Researcher: How does a nanobody grip a mostly helical surface where greasy side chains lie among charged and amide groups? It has to cover the former while leaving the latter with water or a bonding partner. The target is a ribosomal protein eL8/eL30/eS12/Gadd45 domain-containing protein from the Terrabacteria group.

Target: MSIDKKDQILNLLGLATRARKIKTGEEIVISEMRRGNVKLVILSEDAAANVTKTIKNKCATYHVTLLTFATRFELGYAIGKESRVVLGIIDIGFSKKLKTMIHDFHEE

Starting nanobody: EVQLVESGGGLVQPGRSLTLSCAASGFTLSLFEAGWYRQAPGKQRELVAAINAGVKVYADSVKGRFTISRDNAKNSIYLQMNSLRPEDTALYYCAAIFVVFGIEYWGQGTQVTVSS

Structure prediction before any mutation:
Amino acid sequence: MSIDKKDQILNLLGLATRARKIKTGEEIVISEMRRGNVKLVILSEDAAANVTKTIKNKCATYHVTLLTFATRFELGYAIGKESRVVLGIIDIGFSKKLKTMIHDFHEE
Amino acid sequence: EVQLVESGGGLVQPGRSLTLSCAASGFTLSLFEAGWYRQAPGKQRELVAAINAGVKVYADSVKGRFTISRDNAKNSIYLQMNSLRPEDTALYYCAAIFVVFGIEYWGQGTQVTVSS
Repeated sequence: MSIDKKDQILNLLGLATRARKIKTGEEIVISEMRRGNVKLVILSEDAAANVTKTIKNKCATYHVTLLTFATRFELGYAIGKESRVVLGIIDIGFSKKLKTMIHDFHEE
Repeated sequence: EVQLVESGGGLVQPGRSLTLSCAASGFTLSLFEAGWYRQAPGKQRELVAAINAGVKVYADSVKGRFTISRDNAKNSIYLQMNSLRPEDTALYYCAAIFVVFGIEYWGQGTQVTVSS
């Protein structure tokens, strides 16, 4: 079995979910950003243009880091859902590690 | 063959400490989410502590009393349990999880009983 950086990032999202440190759904994540609870937003690579524009604008407004990573099906599976386009990370420890891992993944 | 072997359980008085150990063989534990779960009679199995990629999490009921650690050279994780209470009585399991591949490896469990 070969385990790559993408797989490791997805597995960490699984732990964050079980620890109840992830919010999902465009409206829920935007609401939590407004409340100041979101430390990182992850947007799927395959998000529709209108969702991408909305999330980018909201992250800029509320000063939340936005990273693009994986397909909606990969994100969904990692957190025990069928499909998810937008994830909000509400814990600083998970957020810091995920930022580093995703940046390293994209540099390859 | 893949194995997780727990040790260190036992009968202790309230307020005392125990250290649980879990040794993995047949795979590299550091590539997995590794953790401790517990199940008391009549209750569902619950997460106690886990570590993945250097990030540690704890159940609220054990924060400040329990510490998870990993020793990569020994392919092992540990659970230091301080200030034990009767409600910590349970069968404690070591687990290694890689959700992307649908992999869950579980040990047989070690009994911790906290009683006068």

Modeller: All structures and binding effects here come from computation rather than measurement. Numbering runs sequentially along each chain, without an antibody scheme.

Researcher: The binder's L31, in the CDR1 loop, rests against target I3. Could L to N at position 31 weaken the interaction?

Modeller: Unlikely; predicted binding stays similar, so the starting sequence remains the working design. N31 still meets I3, suggesting that this contact does not require a hydrophobic side chain.

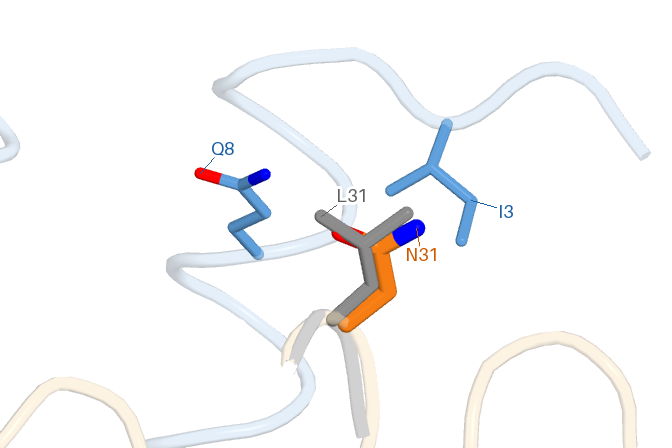
L to N at position 31, with the old side chain gray, the new one orange, and target I3 and Q8 blue. Each close-up shows one of several predicted models, with close polar atoms joined by dashes; some don't hold up in repeat predictions, and the text doesn't count them.

Researcher: In CDR2, A53 touches target K97. Any binding penalty from A to Q at position 53?

Modeller: None; the prediction is a bonus, and the edit is kept. Q53 touches both K97 and target M101, so its extra reach probably helps.

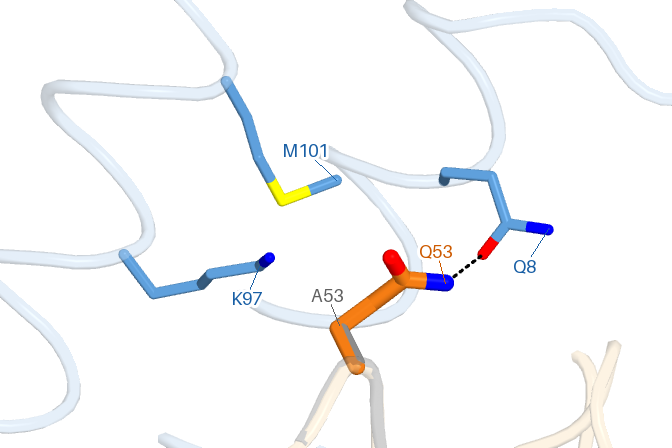
A to Q at position 53, with target Q8, K97 and M101.

Researcher: N52 contacts target L12, while V99 in CDR3 lies against target N11 and hydrogen-bonds to it through the backbone. Characterise the outcome of N to V at position 52 with V to I at position 99.

Modeller: Predicted binding is severely impaired, and neither edit is kept. No reliable bound arrangement emerges, so contacts cannot explain the loss.

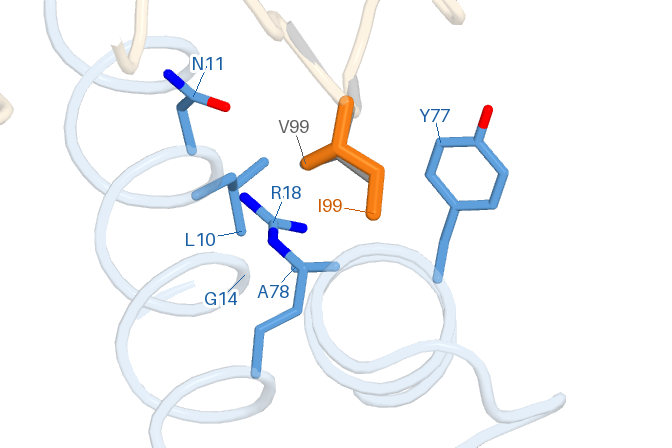
V to I at position 99, with target L10, N11 and A78.

Researcher: N52 meets target L12, and Q53 meets target K97 and M101. Does N to D at position 52 with Q to N at position 53 gain or lose affinity?

Modeller: Neither; computed affinity is about level, and the working design stands. D52 adds a hydrogen bond to target N11, and N53 a backbone one to K97. These may only repay the cost of displacing water.

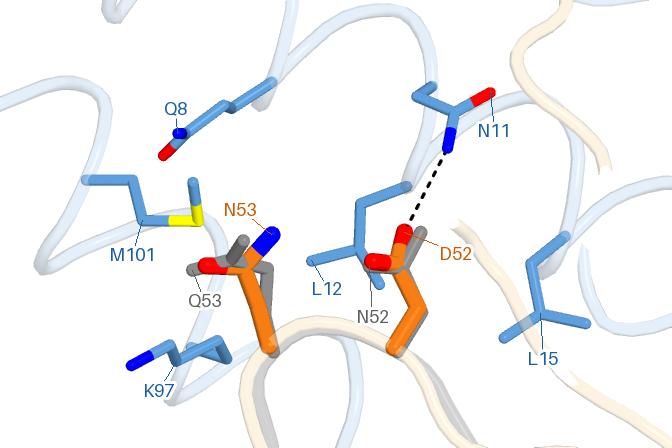
N to D at position 52 and Q to N at position 53, with target N11, L12 and K97.

Researcher: In CDR3, F98 covers target I3, D7, Q8 and N11, and V100 touches target D7 and L10. Could F to L at position 98 with V to L at position 100 weaken the interaction?

Modeller: Yes, it is expected to weaken it greatly, so both are dropped. The binder cannot be placed with confidence, leaving the cause open.

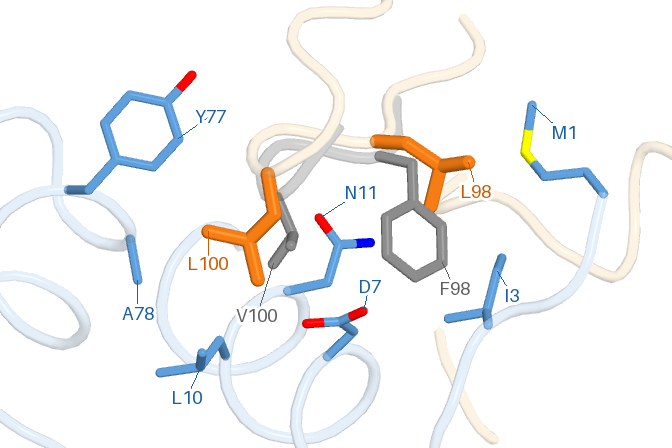
F to L at position 98 and V to L at position 100, with target D7, L10 and N11.

Researcher: Again, N52 sits against target L12, and F98 against target I3, D7, Q8 and N11. Any penalty from N to G at position 52 with F to Y at position 98?

Modeller: None; a large predicted bonus makes this the working design. Y98 hydrogen-bonds to D7 and lies against D7 and N11, while G52 only grazes target L12 and L15. Binder Q53 gains Q8 and L12, though I97 loses its backbone bond to N11. Tyrosine's hydroxyl suits a carboxylate, and glycine may let CDR2 settle closer, but their contributions cannot be separated.

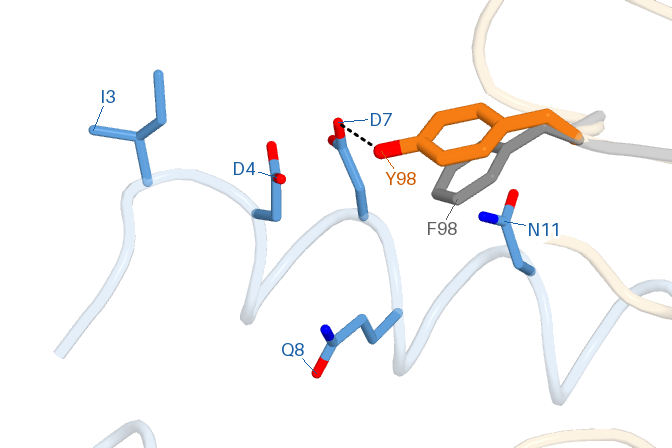
F to Y at position 98, with target I3, D7 and N11.

Researcher: E33 in CDR1 touches target N11 and L15. V99 touches target N11 and A78, with its backbone bond to N11. Characterise E to D at position 33 with V to I at position 99.

Modeller: Modelled binding improves, and both carry forward. The old contacts persist, and D33 adds a salt bridge to target R18. Glutamate makes that bridge in the starting design, so the shorter acid may simply fit the present arrangement better. I99 could also contribute.

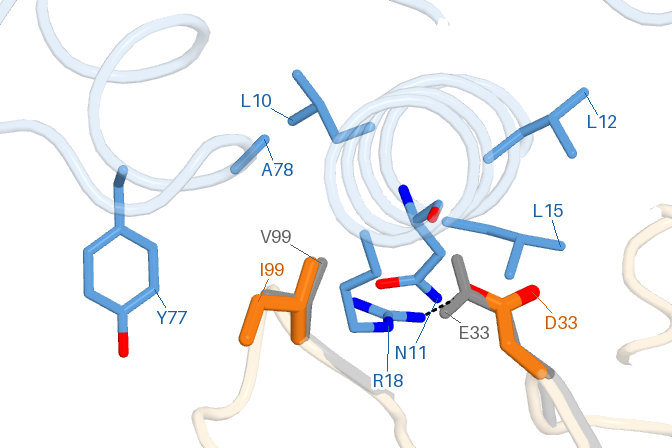
E to D at position 33 and V to I at position 99, with target N11, L15, R18 and A78.

Researcher: Q53 now spans target Q8, L12, K97 and M101, while Y98 bonds to target D7 and touches N11. Does Q to N at position 53 with Y to F at position 98 gain or lose affinity?

Modeller: It loses predicted affinity and is set aside. N53 retains only L12, and F98 picks up target I3 but gives up the D7 hydrogen bond. Either the shorter reach or the missing hydroxyl could be responsible.

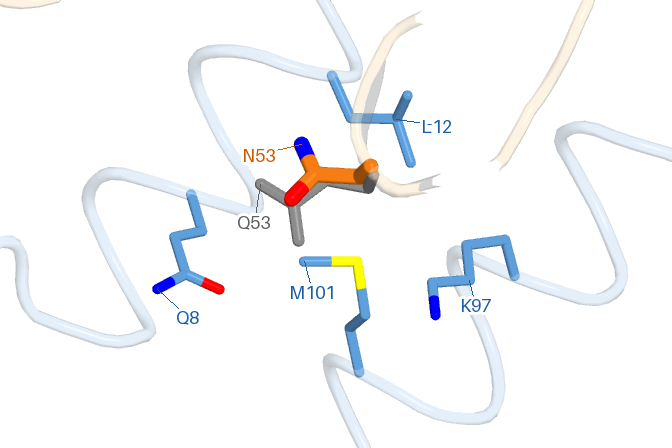
Q to N at position 53, with target Q8, L12, K97 and M101.

Researcher: V57 in CDR2 rests on target A19 and F94, and F101 in CDR3 just brushes target D7 and Y77. Could V to T at position 57 with F to R at position 101 weaken the interaction?

Modeller: Unlikely; it is predicted to strengthen it, and both join the working design. R101 forms a salt bridge with D7, while T57 keeps valine's contacts and adds target L15. Trading an underused ring for a complementary charge plausibly helps, though neither edit is isolated.

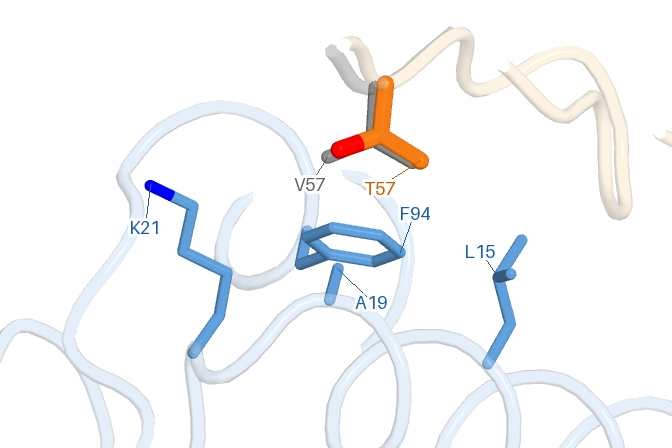
V to T at position 57, with target L15, A19 and F94.

Researcher: G52 hardly reaches target L12 and L15, and I99 holds target N11 by packing and a backbone bond. Any penalty from G to I at position 52 with I to Q at position 99?

Modeller: Yes, a heavy computed penalty, so neither stays. Crowding at position 52 is conceivable, but there is no dependable complex to show it.

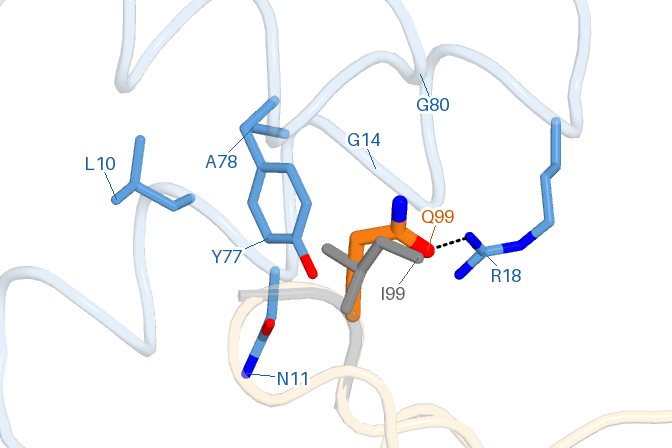
I to Q at position 99, with target N11, G14 and A78.

Researcher: T57 contacts target L15, A19 and F94, and I97 in CDR3 leans on target R18. Characterise T to L at position 57 with I to Q at position 97.

Modeller: Binding is predicted to be greatly impaired, and the working design is unchanged. Q97 hydrogen-bonds to R18, but L57 loses F94, and binder L47 and A50 come away from A19 and L15 respectively. The new bond apparently cannot offset poorer hydrophobic packing.

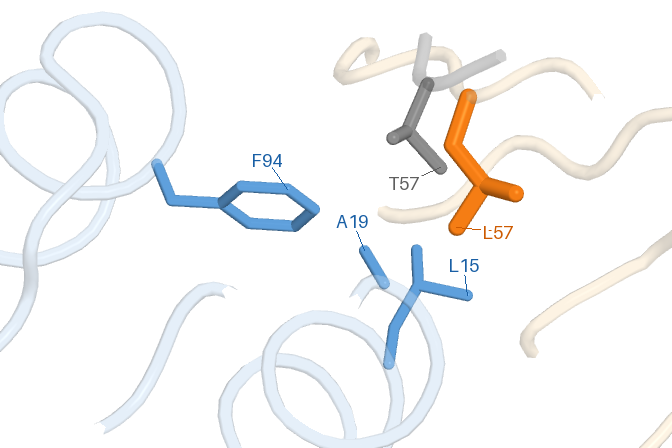
T to L at position 57, with target L15, A19 and F94.

Researcher: In CDR1, F32 touches target M1, while D33 touches target N11 and L15 and pairs with R18. Does F to E at position 32 with D to K at position 33 gain or lose affinity?

Modeller: Expected affinity falls sharply, and the variant is discarded. It has no trustworthy pose to inspect, although lysine near R18 would plausibly replace attraction with repulsion.

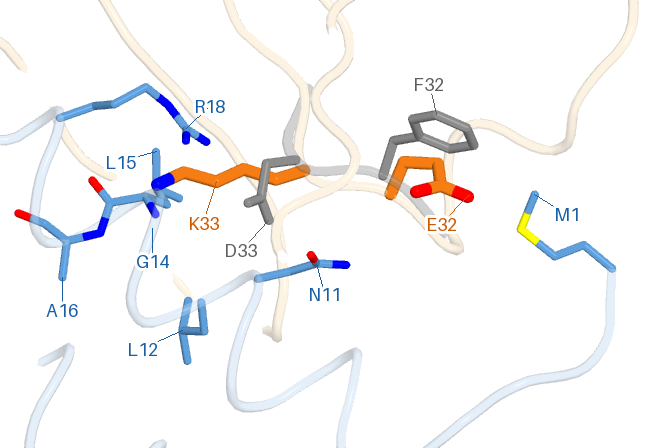
F to E at position 32 and D to K at position 33, laid onto the earlier design's pose, with target M1, L15 and R18.

Researcher: D33 pairs with target R18, and Y98 bonds to target D7 while touching M1 and N11. Could D to E at position 33 with Y to F at position 98 weaken the interaction?

Modeller: Yes, the prediction is weaker binding, so D33 and Y98 remain. Both replacements still lie against the target, but the salt bridge and hydrogen bond disappear. Even conservative edits seem costly when they remove polar pairings.

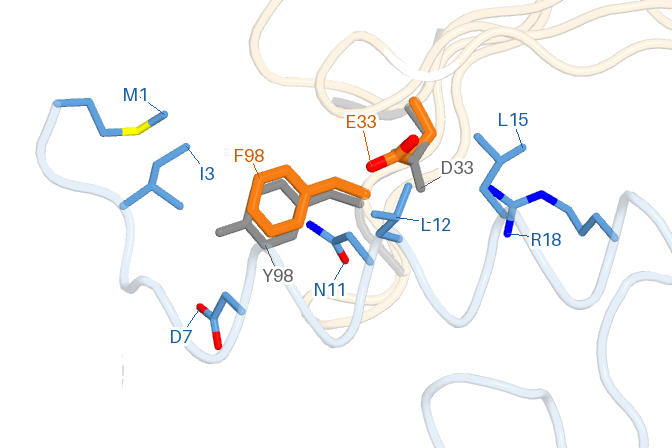
D to E at position 33 and Y to F at position 98, with target D7, N11 and R18.

Researcher: D33 bridges to target R18, and G102 in CDR3 skims target Y77. Any penalty from D to K at position 33 with G to I at position 102?

Modeller: Yes, a large modelled penalty, and both are rejected. With no convincing placement, contacts offer no explanation. Charge repulsion or the loss of glycine's flexibility could each matter.

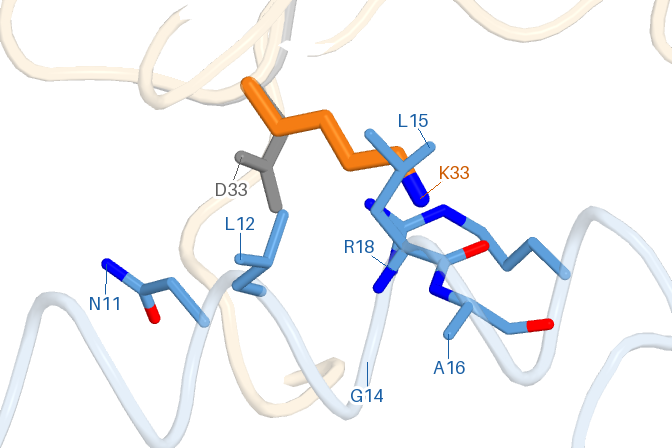
D to K at position 33, laid onto the earlier design's pose, with target N11, L15 and R18.

Researcher: Q53 touches target Q8, L12, K97 and M101, and I99 holds target N11. Characterise Q to N at position 53 with I to V at position 99.

Modeller: Predicted binding is essentially unchanged, so the working design stays. V99 preserves the N11 contacts, as suits a bond made by the backbone. N53 loses K97 but hydrogen-bonds to the side chain and backbone of Q8, which may compensate.

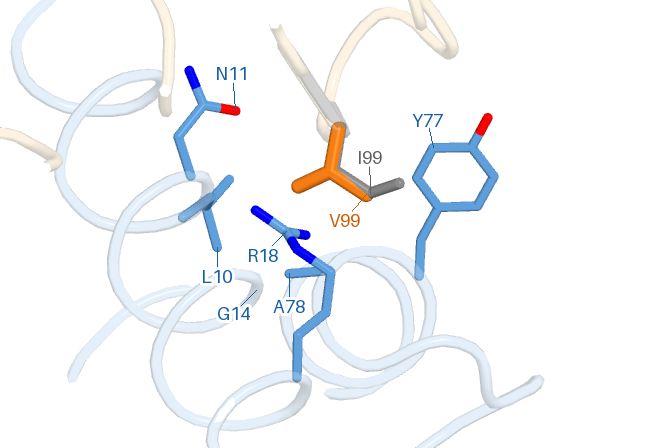
I to V at position 99, with target L10, N11 and A78.

Researcher: F32 meets target M1, and T57 meets target L15, A19 and F94. Does F to L at position 32 with T to I at position 57 gain or lose affinity?

Modeller: It loses computed affinity and is not adopted. L32 has no stable target contact. I57 adds target K21, which also pairs with binder D60, but binder L31, D33 and A50 lose their packing against I3, N11 and L15 respectively. The binder may shift toward K21 at CDR1's expense.

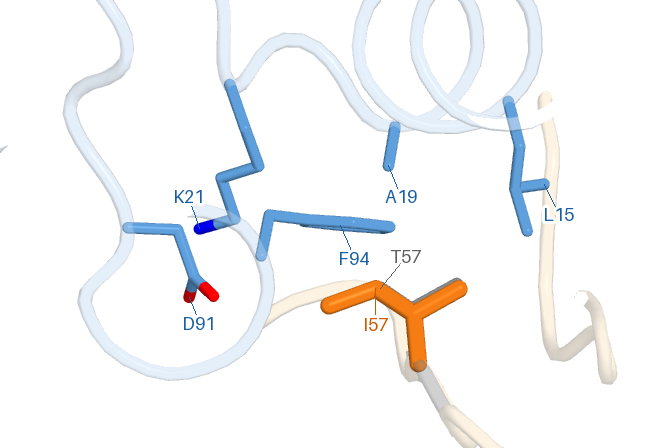
T to I at position 57, with target L15, A19, K21 and F94.

Researcher: D33 touches target N11 and L15 and bridges to R18, while Q53 spans target Q8, L12, K97 and M101. Could D to W at position 33 with Q to N at position 53 weaken the interaction?

Modeller: Yes, predicted binding is far weaker, and neither is retained. W33 lies against R18 without a salt bridge, and N53 bonds to Q8 but loses L12. Binder E104 picks up R18, yet framework Y37 loses its bond to it, and L47 and A50 lose packing. The bulky ring is the likelier cause, since N53 appears tolerated in some other variants.

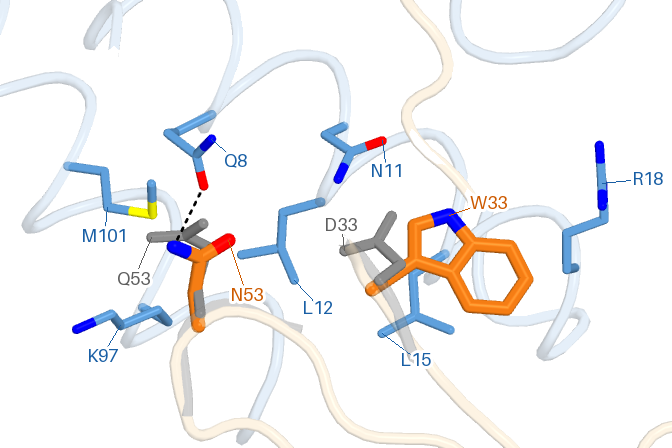
D to W at position 33 and Q to N at position 53, with target Q8, L15, R18 and K97.

Researcher: Y98 bonds to target D7 and touches M1 and N11. V100 touches target D7 and L10, with a backbone bond to N11. Any penalty from Y to F at position 98 with V to L at position 100?

Modeller: Yes, a steep predicted penalty, so both are left out. Both hydrogen bonds vanish, and L100 lies against target L10, N11 and A78. The longer side chain may displace the loop, compounding the loss of the hydroxyl.

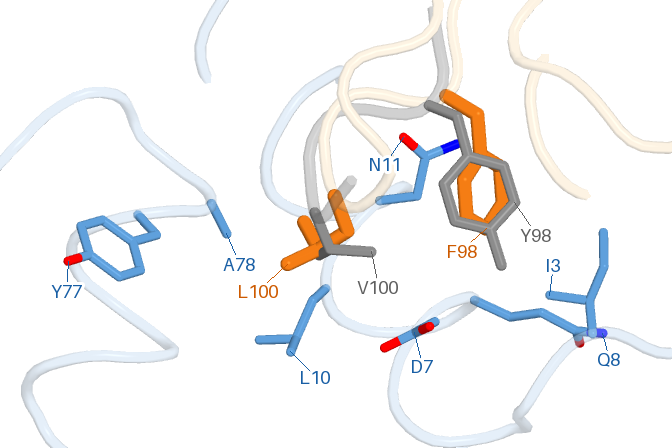
Y to F at position 98 and V to L at position 100, with target D7, L10, N11 and A78.

Researcher: Which design comes out best overall?

Modeller: The working design carrying D33, G52, Q53, T57, Y98, I99 and R101. It is predicted to bind far better than the start, with a confidently modelled interface.

Final nanobody: EVQLVESGGGLVQPGRSLTLSCAASGFTLSLFDAGWYRQAPGKQRELVAAIGQGVKTYADSVKGRFTISRDNAKNSIYLQMNSLRPEDTALYYCAAIYIVRGIEYWGQGTQVTVSS

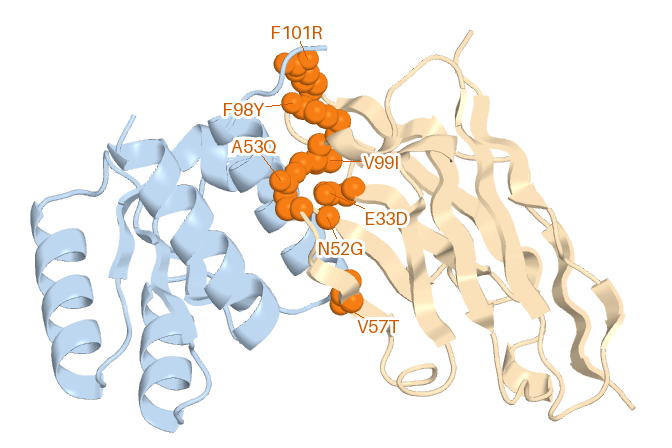
The final complex, with the target pale blue, the binder pale orange, and side chains that differ from the start as orange spheres.

Researcher: What does this target want from a binder?

Modeller: The predictions favor well-placed partners for its polar groups, although most of the evidence comes from paired edits. Target R18 takes a short acid at binder position 33, supported by Y37. Target D7 takes tyrosine at 98 and arginine at 101. Target N11 takes backbone bonds from positions 99 and 100, with isoleucine or valine at 99 and valine at 100.

Over the hydrophobic surface, they favor glycine at binder position 52, an amide at 53 that reaches target M101, and compact threonine at 57 against target L15, A19 and F94, with binder F32 and I97 retained. They argue against lysine or tryptophan at 33, removing the hydroxyl at 98, branched hydrophobic residues at 52, and larger aliphatic side chains at 57 or 100.